# A minibinder against an arginine-rich face of Rv0792c

A lone glutamate among arginines distinguishes this site on the GntR-type helix-turn-helix domain of Rv0792c, a transcriptional regulator from *Mycobacterium tuberculosis*. The structures and binding effects described here are all inferred by computation, and none has been measured.

Target sequence: VPASTQLAEALKAQIIQQRLPRGGRLPSERELIDRSGLSRVTVRAAVGMLQRQGWLVRRQGLGTFVADP

Starting binder sequence: SIIEAYKILKKEIQPLLEQLKKNPSAGEKYKLYKEEFDELVREFELAIKNPEGRSYAEDVYDELEMIAEELEKIIKALEQ

Folding the sequences together gives this model.
């Protein structure tokens, strides 16, 4: 299983468990790299997957947020 | 200020992108880094217009620094 998919699933689990609150801001790219030990490319791919799946929403000029339907 | 640091960093990155554009061995790297650079510039400038965006602007600046470091490494490797 690709590392980007593993990270995306881990973040998804954190959202479901409310460790990443709905409507809250996702940790920065630097912070995700530091926490995961993964490359910048891998982290960006994981975040991109979650954005396309609707788990994350980008608010221009403010960052990336956990979706809050 | 972070705005002055950003202006300096942007001016440092632009010639790195031009060097990458001119190198036939760069492959798709120019397109990928140029797109990311343009997005980050847009995001930084939006973020500094809003007081609520100031902490995000710092995160974007950090991403620009990472791109600059990567571009320097890529260019050095291509000069070998």

The 80-residue binder meets the target with its second and third helices. Each mutant is built on and compared with the current lead, initially the starting design.

## The acidic face and the target's arginines

The first mutant is E36Y+E39D+I67Y+E70D. On binder helix 2, Glu36 forms salt bridges with target Arg40 and Arg44, and Glu39 with Arg58. On helix 3, Glu70 pairs with target Arg40, which Ile67 only grazes. Predicted affinity falls sharply. Both aspartates keep their salt bridges, Tyr67 stays marginal, and Tyr36 hydrogen-bonds to its arginines. Losing the charge at 36 may contribute, but the swaps cannot be judged separately.

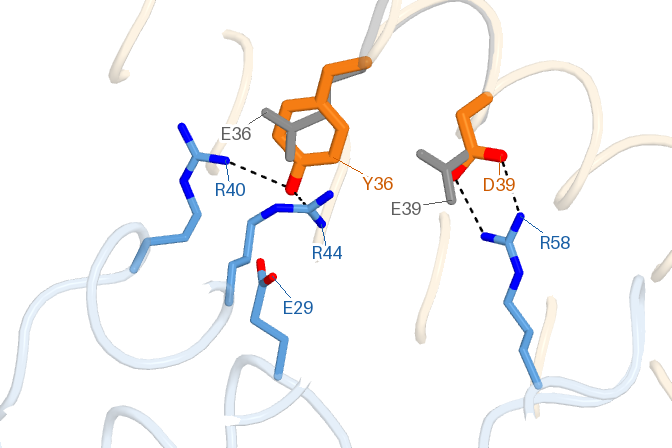
E36Y and E39D, with old side chains in gray, new ones in orange, and target Glu29, Arg40, Arg44 and Arg58 in blue. These views use one predicted model apiece and draw its polar contacts as dashes; a bond that most other predictions lack is treated as absent in the text.

E36D shortens the binder glutamate that bridges target Arg40 and Arg44. The calculation disfavors it. Asp36 retains the salt bridges but no longer rests against Arg44, suggesting that the extra methylene supplies useful packing in this background.

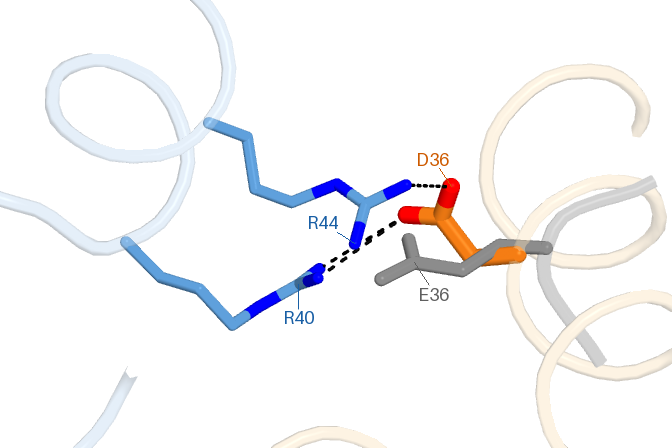
E36D beside target Arg40 and Arg44.

A47Q+Y56H+D59W+M66H spans both helices. Binder Ala47 and Tyr56 lie against the target's Gly61–Gly63 segment, Asp59 meets target Arg25 and Ser28, and Met66 covers target Arg30, Ile33 and Arg40. The modelled interface deteriorates severely. No reliable binding arrangement emerges, so no particular swap can be blamed.

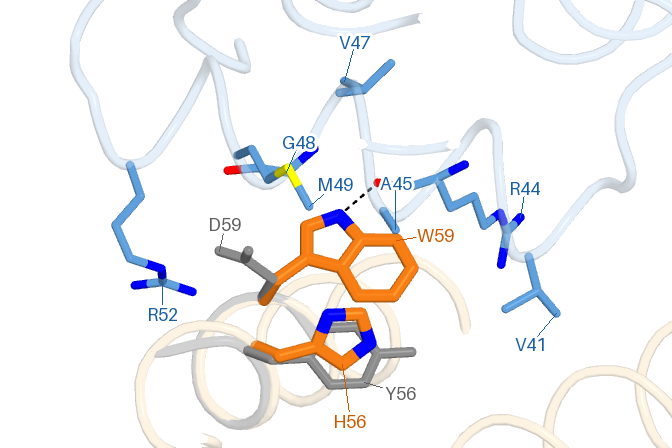
D59W and Y56H, with the old binder overlaid on the new pose, near target Val41, Arg44, Met49 and Arg52.

E43D trims a helix 2 glutamate that pairs with target Arg58, leans on Gln60 and hydrogen-bonds to the Gly61 backbone. Predicted affinity falls. Asp43 preserves the polar contacts but loses Gln60, probably for lack of reach, and binder Asp59 also releases target Arg25.

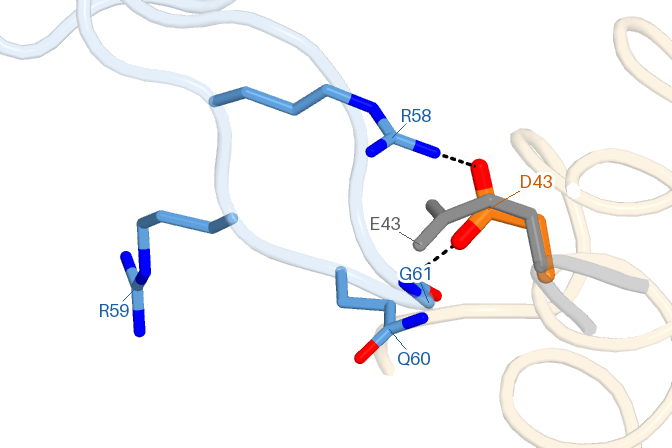
E43D with target Arg58, Arg59, Gln60 and Gly61.

In E36D+E43G, the acid facing target Arg40 and Arg44 is shortened, and the one spanning target Arg58 to Gly61 is removed. This pair is strongly disfavored by the calculation. Asp36 keeps its salt bridges, while Gly43 merely brushes target Gly61. Since E36D alone costs less, the missing side chain at 43 likely adds to the loss, perhaps along with glycine's low helix propensity.

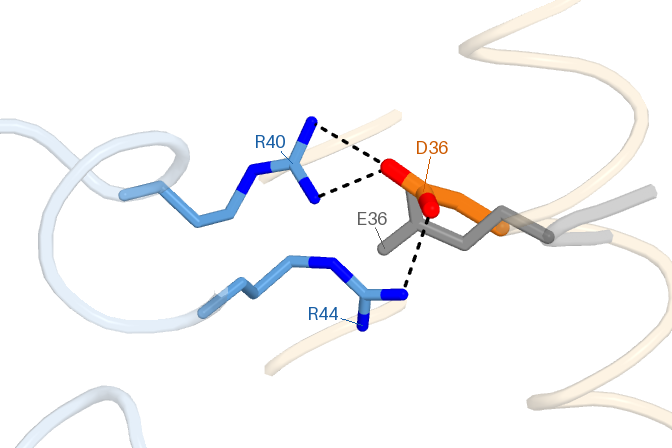
The E36D swap of this pair, with target Arg40 and Arg44.

## Helix 3 and the rim of the site

S55Q+D59Q+E65Y+M66Y lies wholly in helix 3. Binder Ser55 and Asp59 engage target Arg25, Glu65 has no stable partner, and Met66 lies across target Arg30, Ile33 and Arg40. A steep fall in predicted affinity follows. The glutamines all but abandon Arg25, Tyr65 finds no partner, and Tyr66 keeps only Arg40. Binder Asp62 also leaves target Arg30, suggesting a general loosening along this helix.

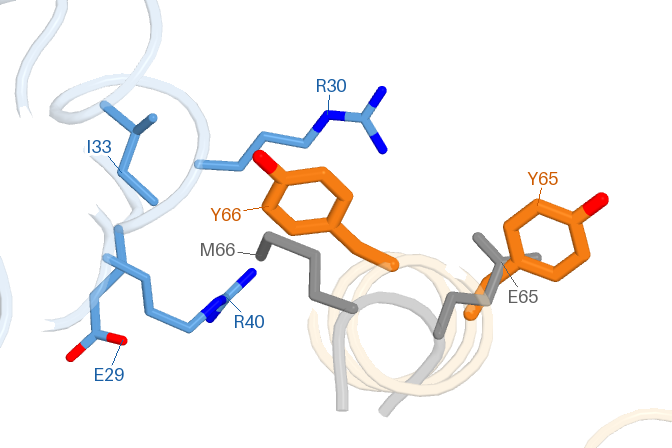
M66Y and E65Y near target Glu29, Arg30, Ile33 and Arg40.

M66I replaces the flexible methionine over target Arg30, Ile33 and Arg40 with a branched side chain. The modelled interface deteriorates. Ile66 touches only Arg30, so in this setting it seems too short to cover the same patch.

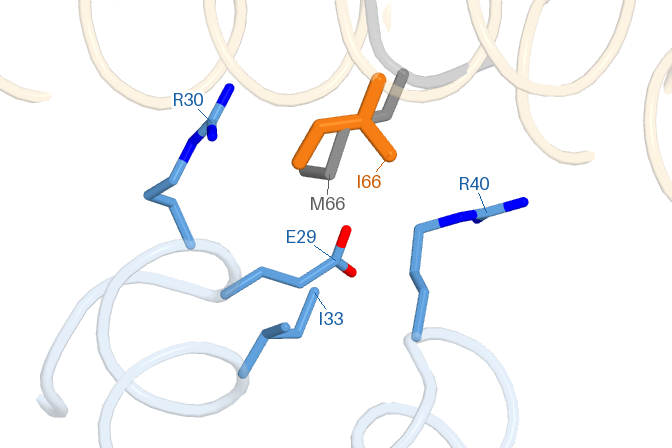
M66I with target Glu29, Arg30, Ile33 and Arg40.

E36D+Y56A shortens the acid at target Arg40 and Arg44 and removes the ring lying on target Gly61, Leu62 and Gly63. The calculation disfavors it by a wide margin. Asp36 remains paired, but Ala56 reaches only Leu62, and binder Ser55 loses its hydrogen bond to target Arg25. Glycines expose backbone that a larger side chain can cover, which may explain the cost beyond E36D alone.

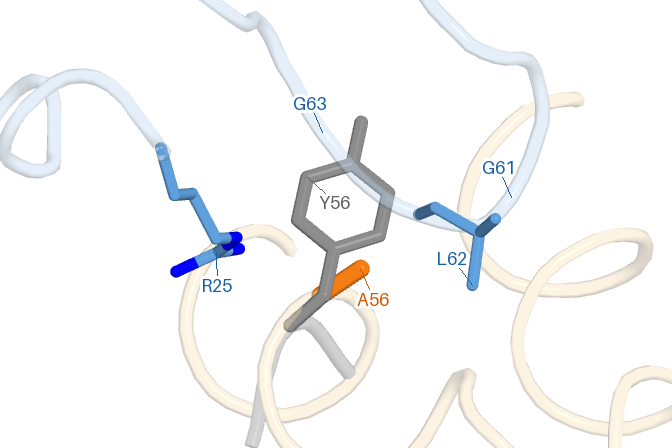
Y56A with target Arg25, Gly61, Leu62 and Gly63.

S55N enlarges the binder serine that hydrogen-bonds to target Arg25. Predicted affinity is essentially unchanged, and the swap is not kept. Asn55 scarcely reaches the arginine, implying that this hydrogen bond contributes little.

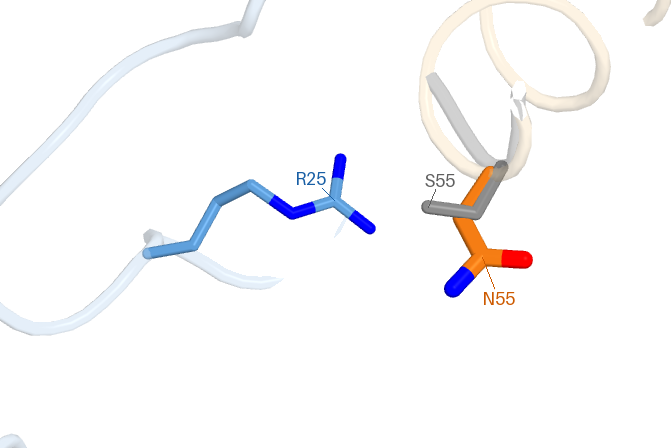
S55N beside target Arg25.

E43H+L46R+D62Y+E70Q replaces the binder acids paired with target Arg58, Arg30 and Arg40, along with the leucine resting on target Gln60. The modelled interface deteriorates drastically, and the binder can no longer be placed with confidence. Removing acids while adding an arginine plausibly works against so positive a surface.

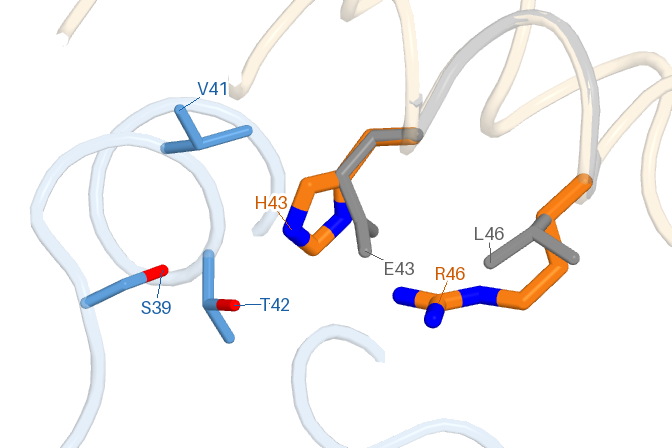
E43H and L46R, with the old binder overlaid on the new pose, near target Ser39, Val41 and Thr42.

## The centre, around target Glu29 and Arg40

I67V takes one carbon from a helix 3 residue that grazes target Arg40. The calculation is indifferent, and the starting design remains the current lead. Val67 is equally marginal. Binder Asp59 and Asp62 lose their salt bridges to target Arg25 and Arg30, suggesting that these outer pairs are dispensable.

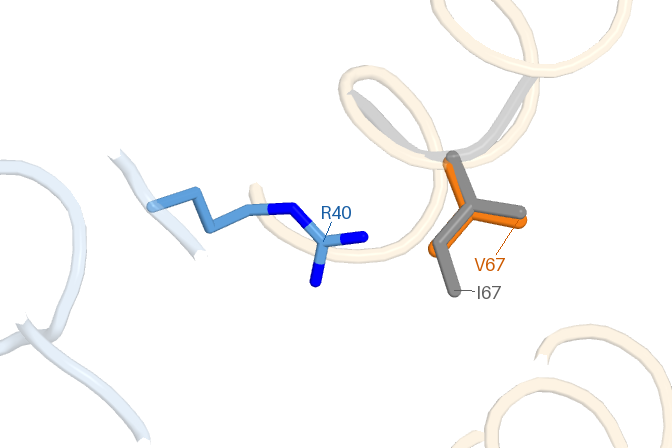
I67V beside target Arg40.

E63S changes a helix 3 glutamate that sits against target Glu29. Predicted affinity rises, and this mutant becomes the current lead. Ser63 hydrogen-bonds to Glu29. The likely reason is that a small hydroxyl donor replaces repulsion between carboxylates with attraction, at the one acidic spot in a basic site.

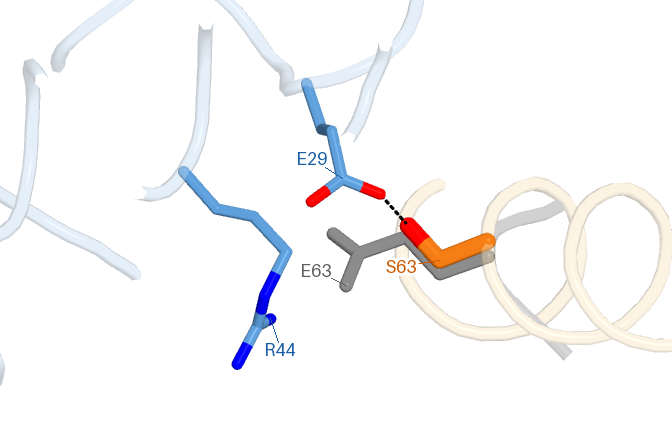
E63S with target Glu29 and Arg44.

L40Y+I67V alters binder Leu40, which has no lasting target contact from helix 2, and Ile67, at the fringe of target Arg40. The modelled interface improves, and both swaps join E63S in the current lead. Binder Tyr40 hydrogen-bonds to target Glu29, Arg40 and Arg44, with its ring against Glu29 and Arg44. Val67 remains marginal and was neutral earlier, so the tyrosine is probably responsible. Its hydroxyl can both donate and accept hydrogen bonds, which suits a junction of opposite charges.

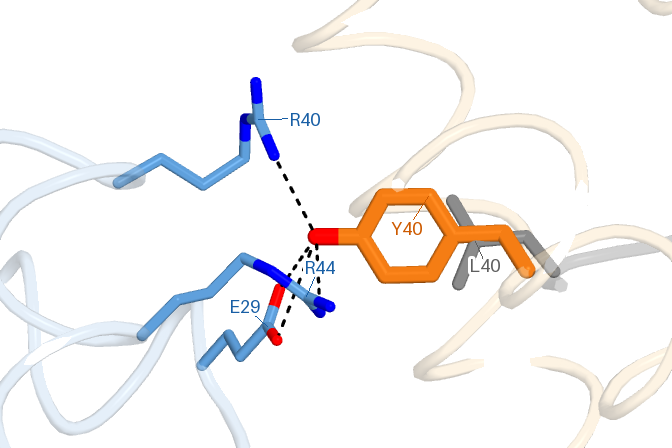
L40Y with target Glu29, Arg40 and Arg44.

## The flanks of target Arg40 and the outer positions

E18A+K29T+E36D+M66I changes binder Glu18 and Lys29, neither in steady contact, together with Glu36 at target Arg40 and Arg44 and Met66 over target Arg30, Ile33 and Arg40. The calculation slightly favors it, and all four swaps are carried forward. Ala18 and Thr29 stay off the target. Asp36 now keeps its packing against Arg44 as well as its salt bridges, and Ile66 reaches both Arg30 and Arg40. Binder Tyr40 and Val67 also settle against target Arg40. The remodelled centre may accommodate shorter residues that were disfavored before, although the small gain cannot be assigned to any one swap.

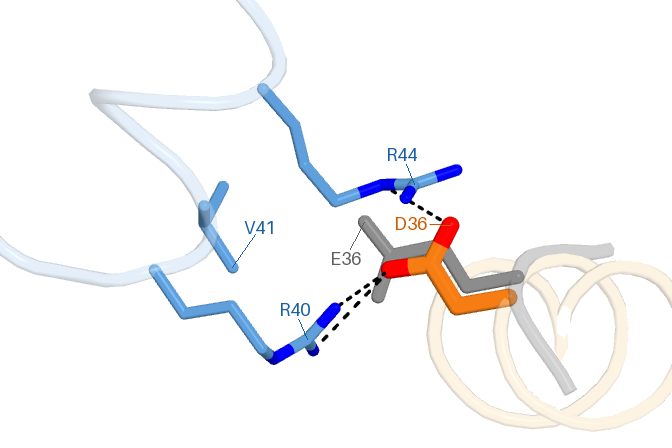
E36D with target Arg40, Val41 and Arg44.

E12K+D36E reverses a charge on helix 1, away from the target, and lengthens the aspartate paired with target Arg40 and Arg44. Predicted affinity holds steady, leaving the current lead in place. Lys12 makes no stable contact and Glu36 reproduces those of Asp36, so either acid now appears to serve.

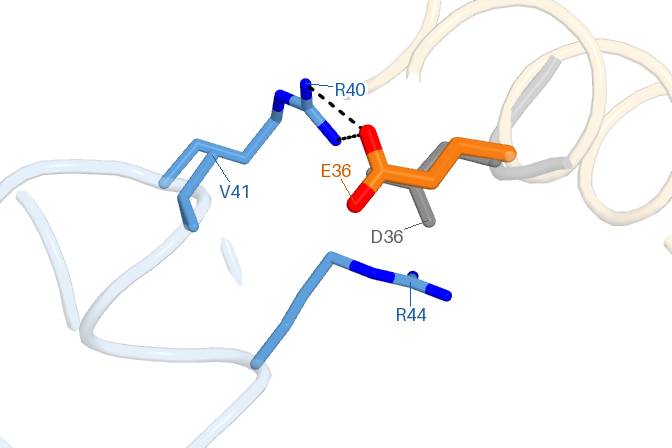
D36E with target Arg40, Val41 and Arg44.

D36W+S55Q+Y56Q+D59E replaces that same aspartate, plus the helix 3 residues touching target Arg25, Gly61–Gly63 and Ser28, respectively. The modelled interface neither improves nor deteriorates appreciably, and the mutant is set aside. Trp36 lies against target Arg40, Val41 and Arg44, and Gln56 still covers the glycine-rich segment. Gln55, Gln56 and Glu59 all engage target Arg25. These contacts may offset the salt bridges lost at 36.

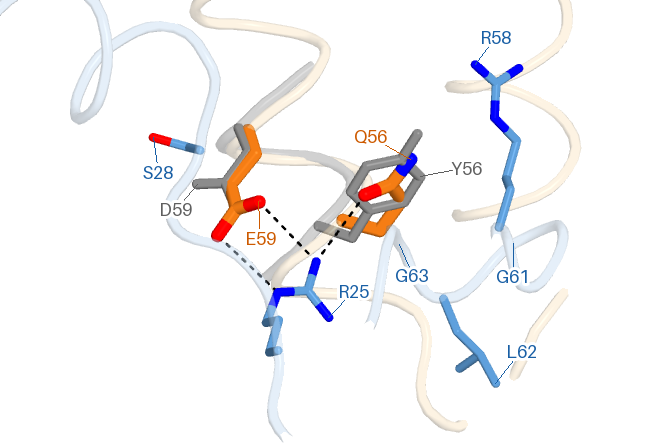
Y56Q and D59E with target Arg25, Ser28, Arg58 and Gly61–Gly63.

V67Q puts a polar side chain where binder valine rests on target Arg40. The calculation shows no clear preference, so valine stays. Gln67 leans on the same arginine, suggesting that this contact does not require a hydrophobic residue.

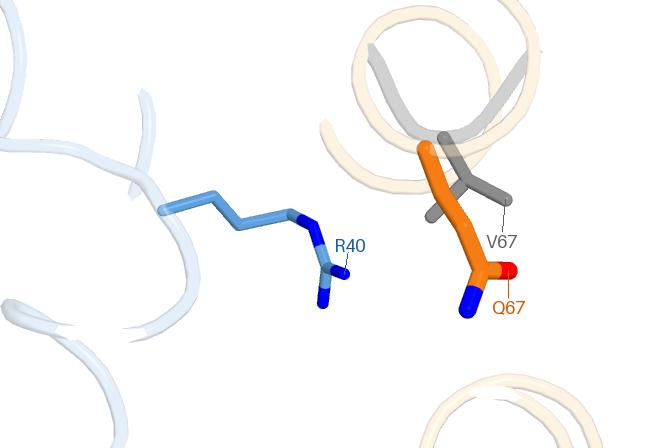
V67Q beside target Arg40.

I2L+I3V+D36E+I66M changes two helix 1 residues outside the interface and reverts binder Asp36, at target Arg40 and Arg44, and Ile66, at target Arg30 and Arg40. There is little movement in predicted affinity, and the current lead stands. Glu36 keeps the salt bridges, and Met66 regains target Ile33 without evident net benefit. Both positions seem more permissive than in the starting design.

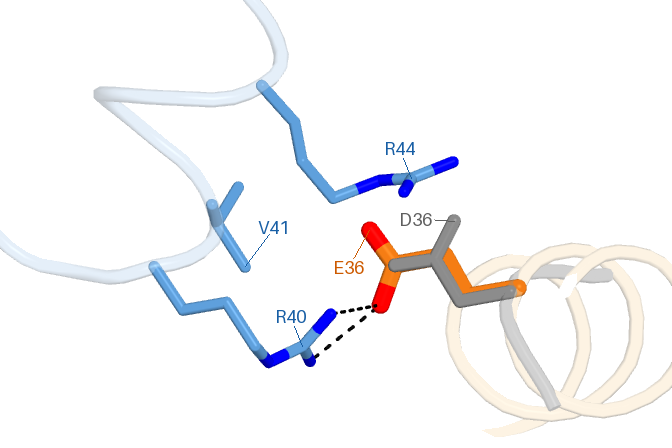
The D36E swap of this mutant, with target Arg40, Val41 and Arg44.

## The interface as a whole

The best design carries E18A+K29T+E36D+L40Y+E63S+M66I+I67V. The calculation favors it far above the start and models its interface with confidence.

Final binder sequence: SIIEAYKILKKEIQPLLAQLKKNPSAGETYKLYKEDFDEYVREFELAIKNPEGRSYAEDVYDSLEIVAEELEKIIKALEQ

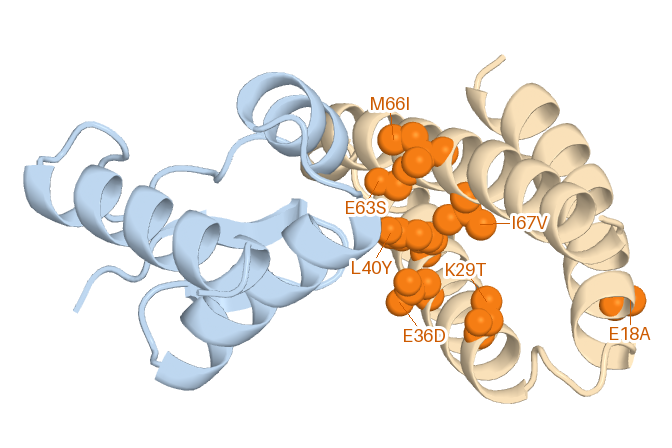
The whole final complex, with the target in pale blue, the binder in pale orange, and side chains that differ from the start as orange spheres.

The predictions favor an acidic binder face with a neutral, hydrogen-bonding centre. At that centre, binder Ser63 meets target Glu29, and binder Tyr40 links that glutamate with target Arg40 and Arg44. Around them, acids at binder positions 36, 39 and 70 pair with target Arg40, Arg44 and Arg58, while position 43 does best with a glutamate long enough to reach target Gln60 as well as the Gly61 backbone.

Binder position 56 appears to need enough length to cover target Gly61–Gly63, as tyrosine does and glutamine can in combination with other swaps. Position 66 suits an aliphatic side chain over target Arg30 and Arg40. Glu36 and Met66 are preferred in the starting binder, but aspartate and isoleucine serve about equally once the centre is remodelled. Positions 55 and 67 tolerate modest changes.

The predictions argue against a carboxylate at 63 facing target Glu29, against cutting back the side chains at 43 or 56, and against combinations that strip several acids or load helix 3 with bulky aromatic rings.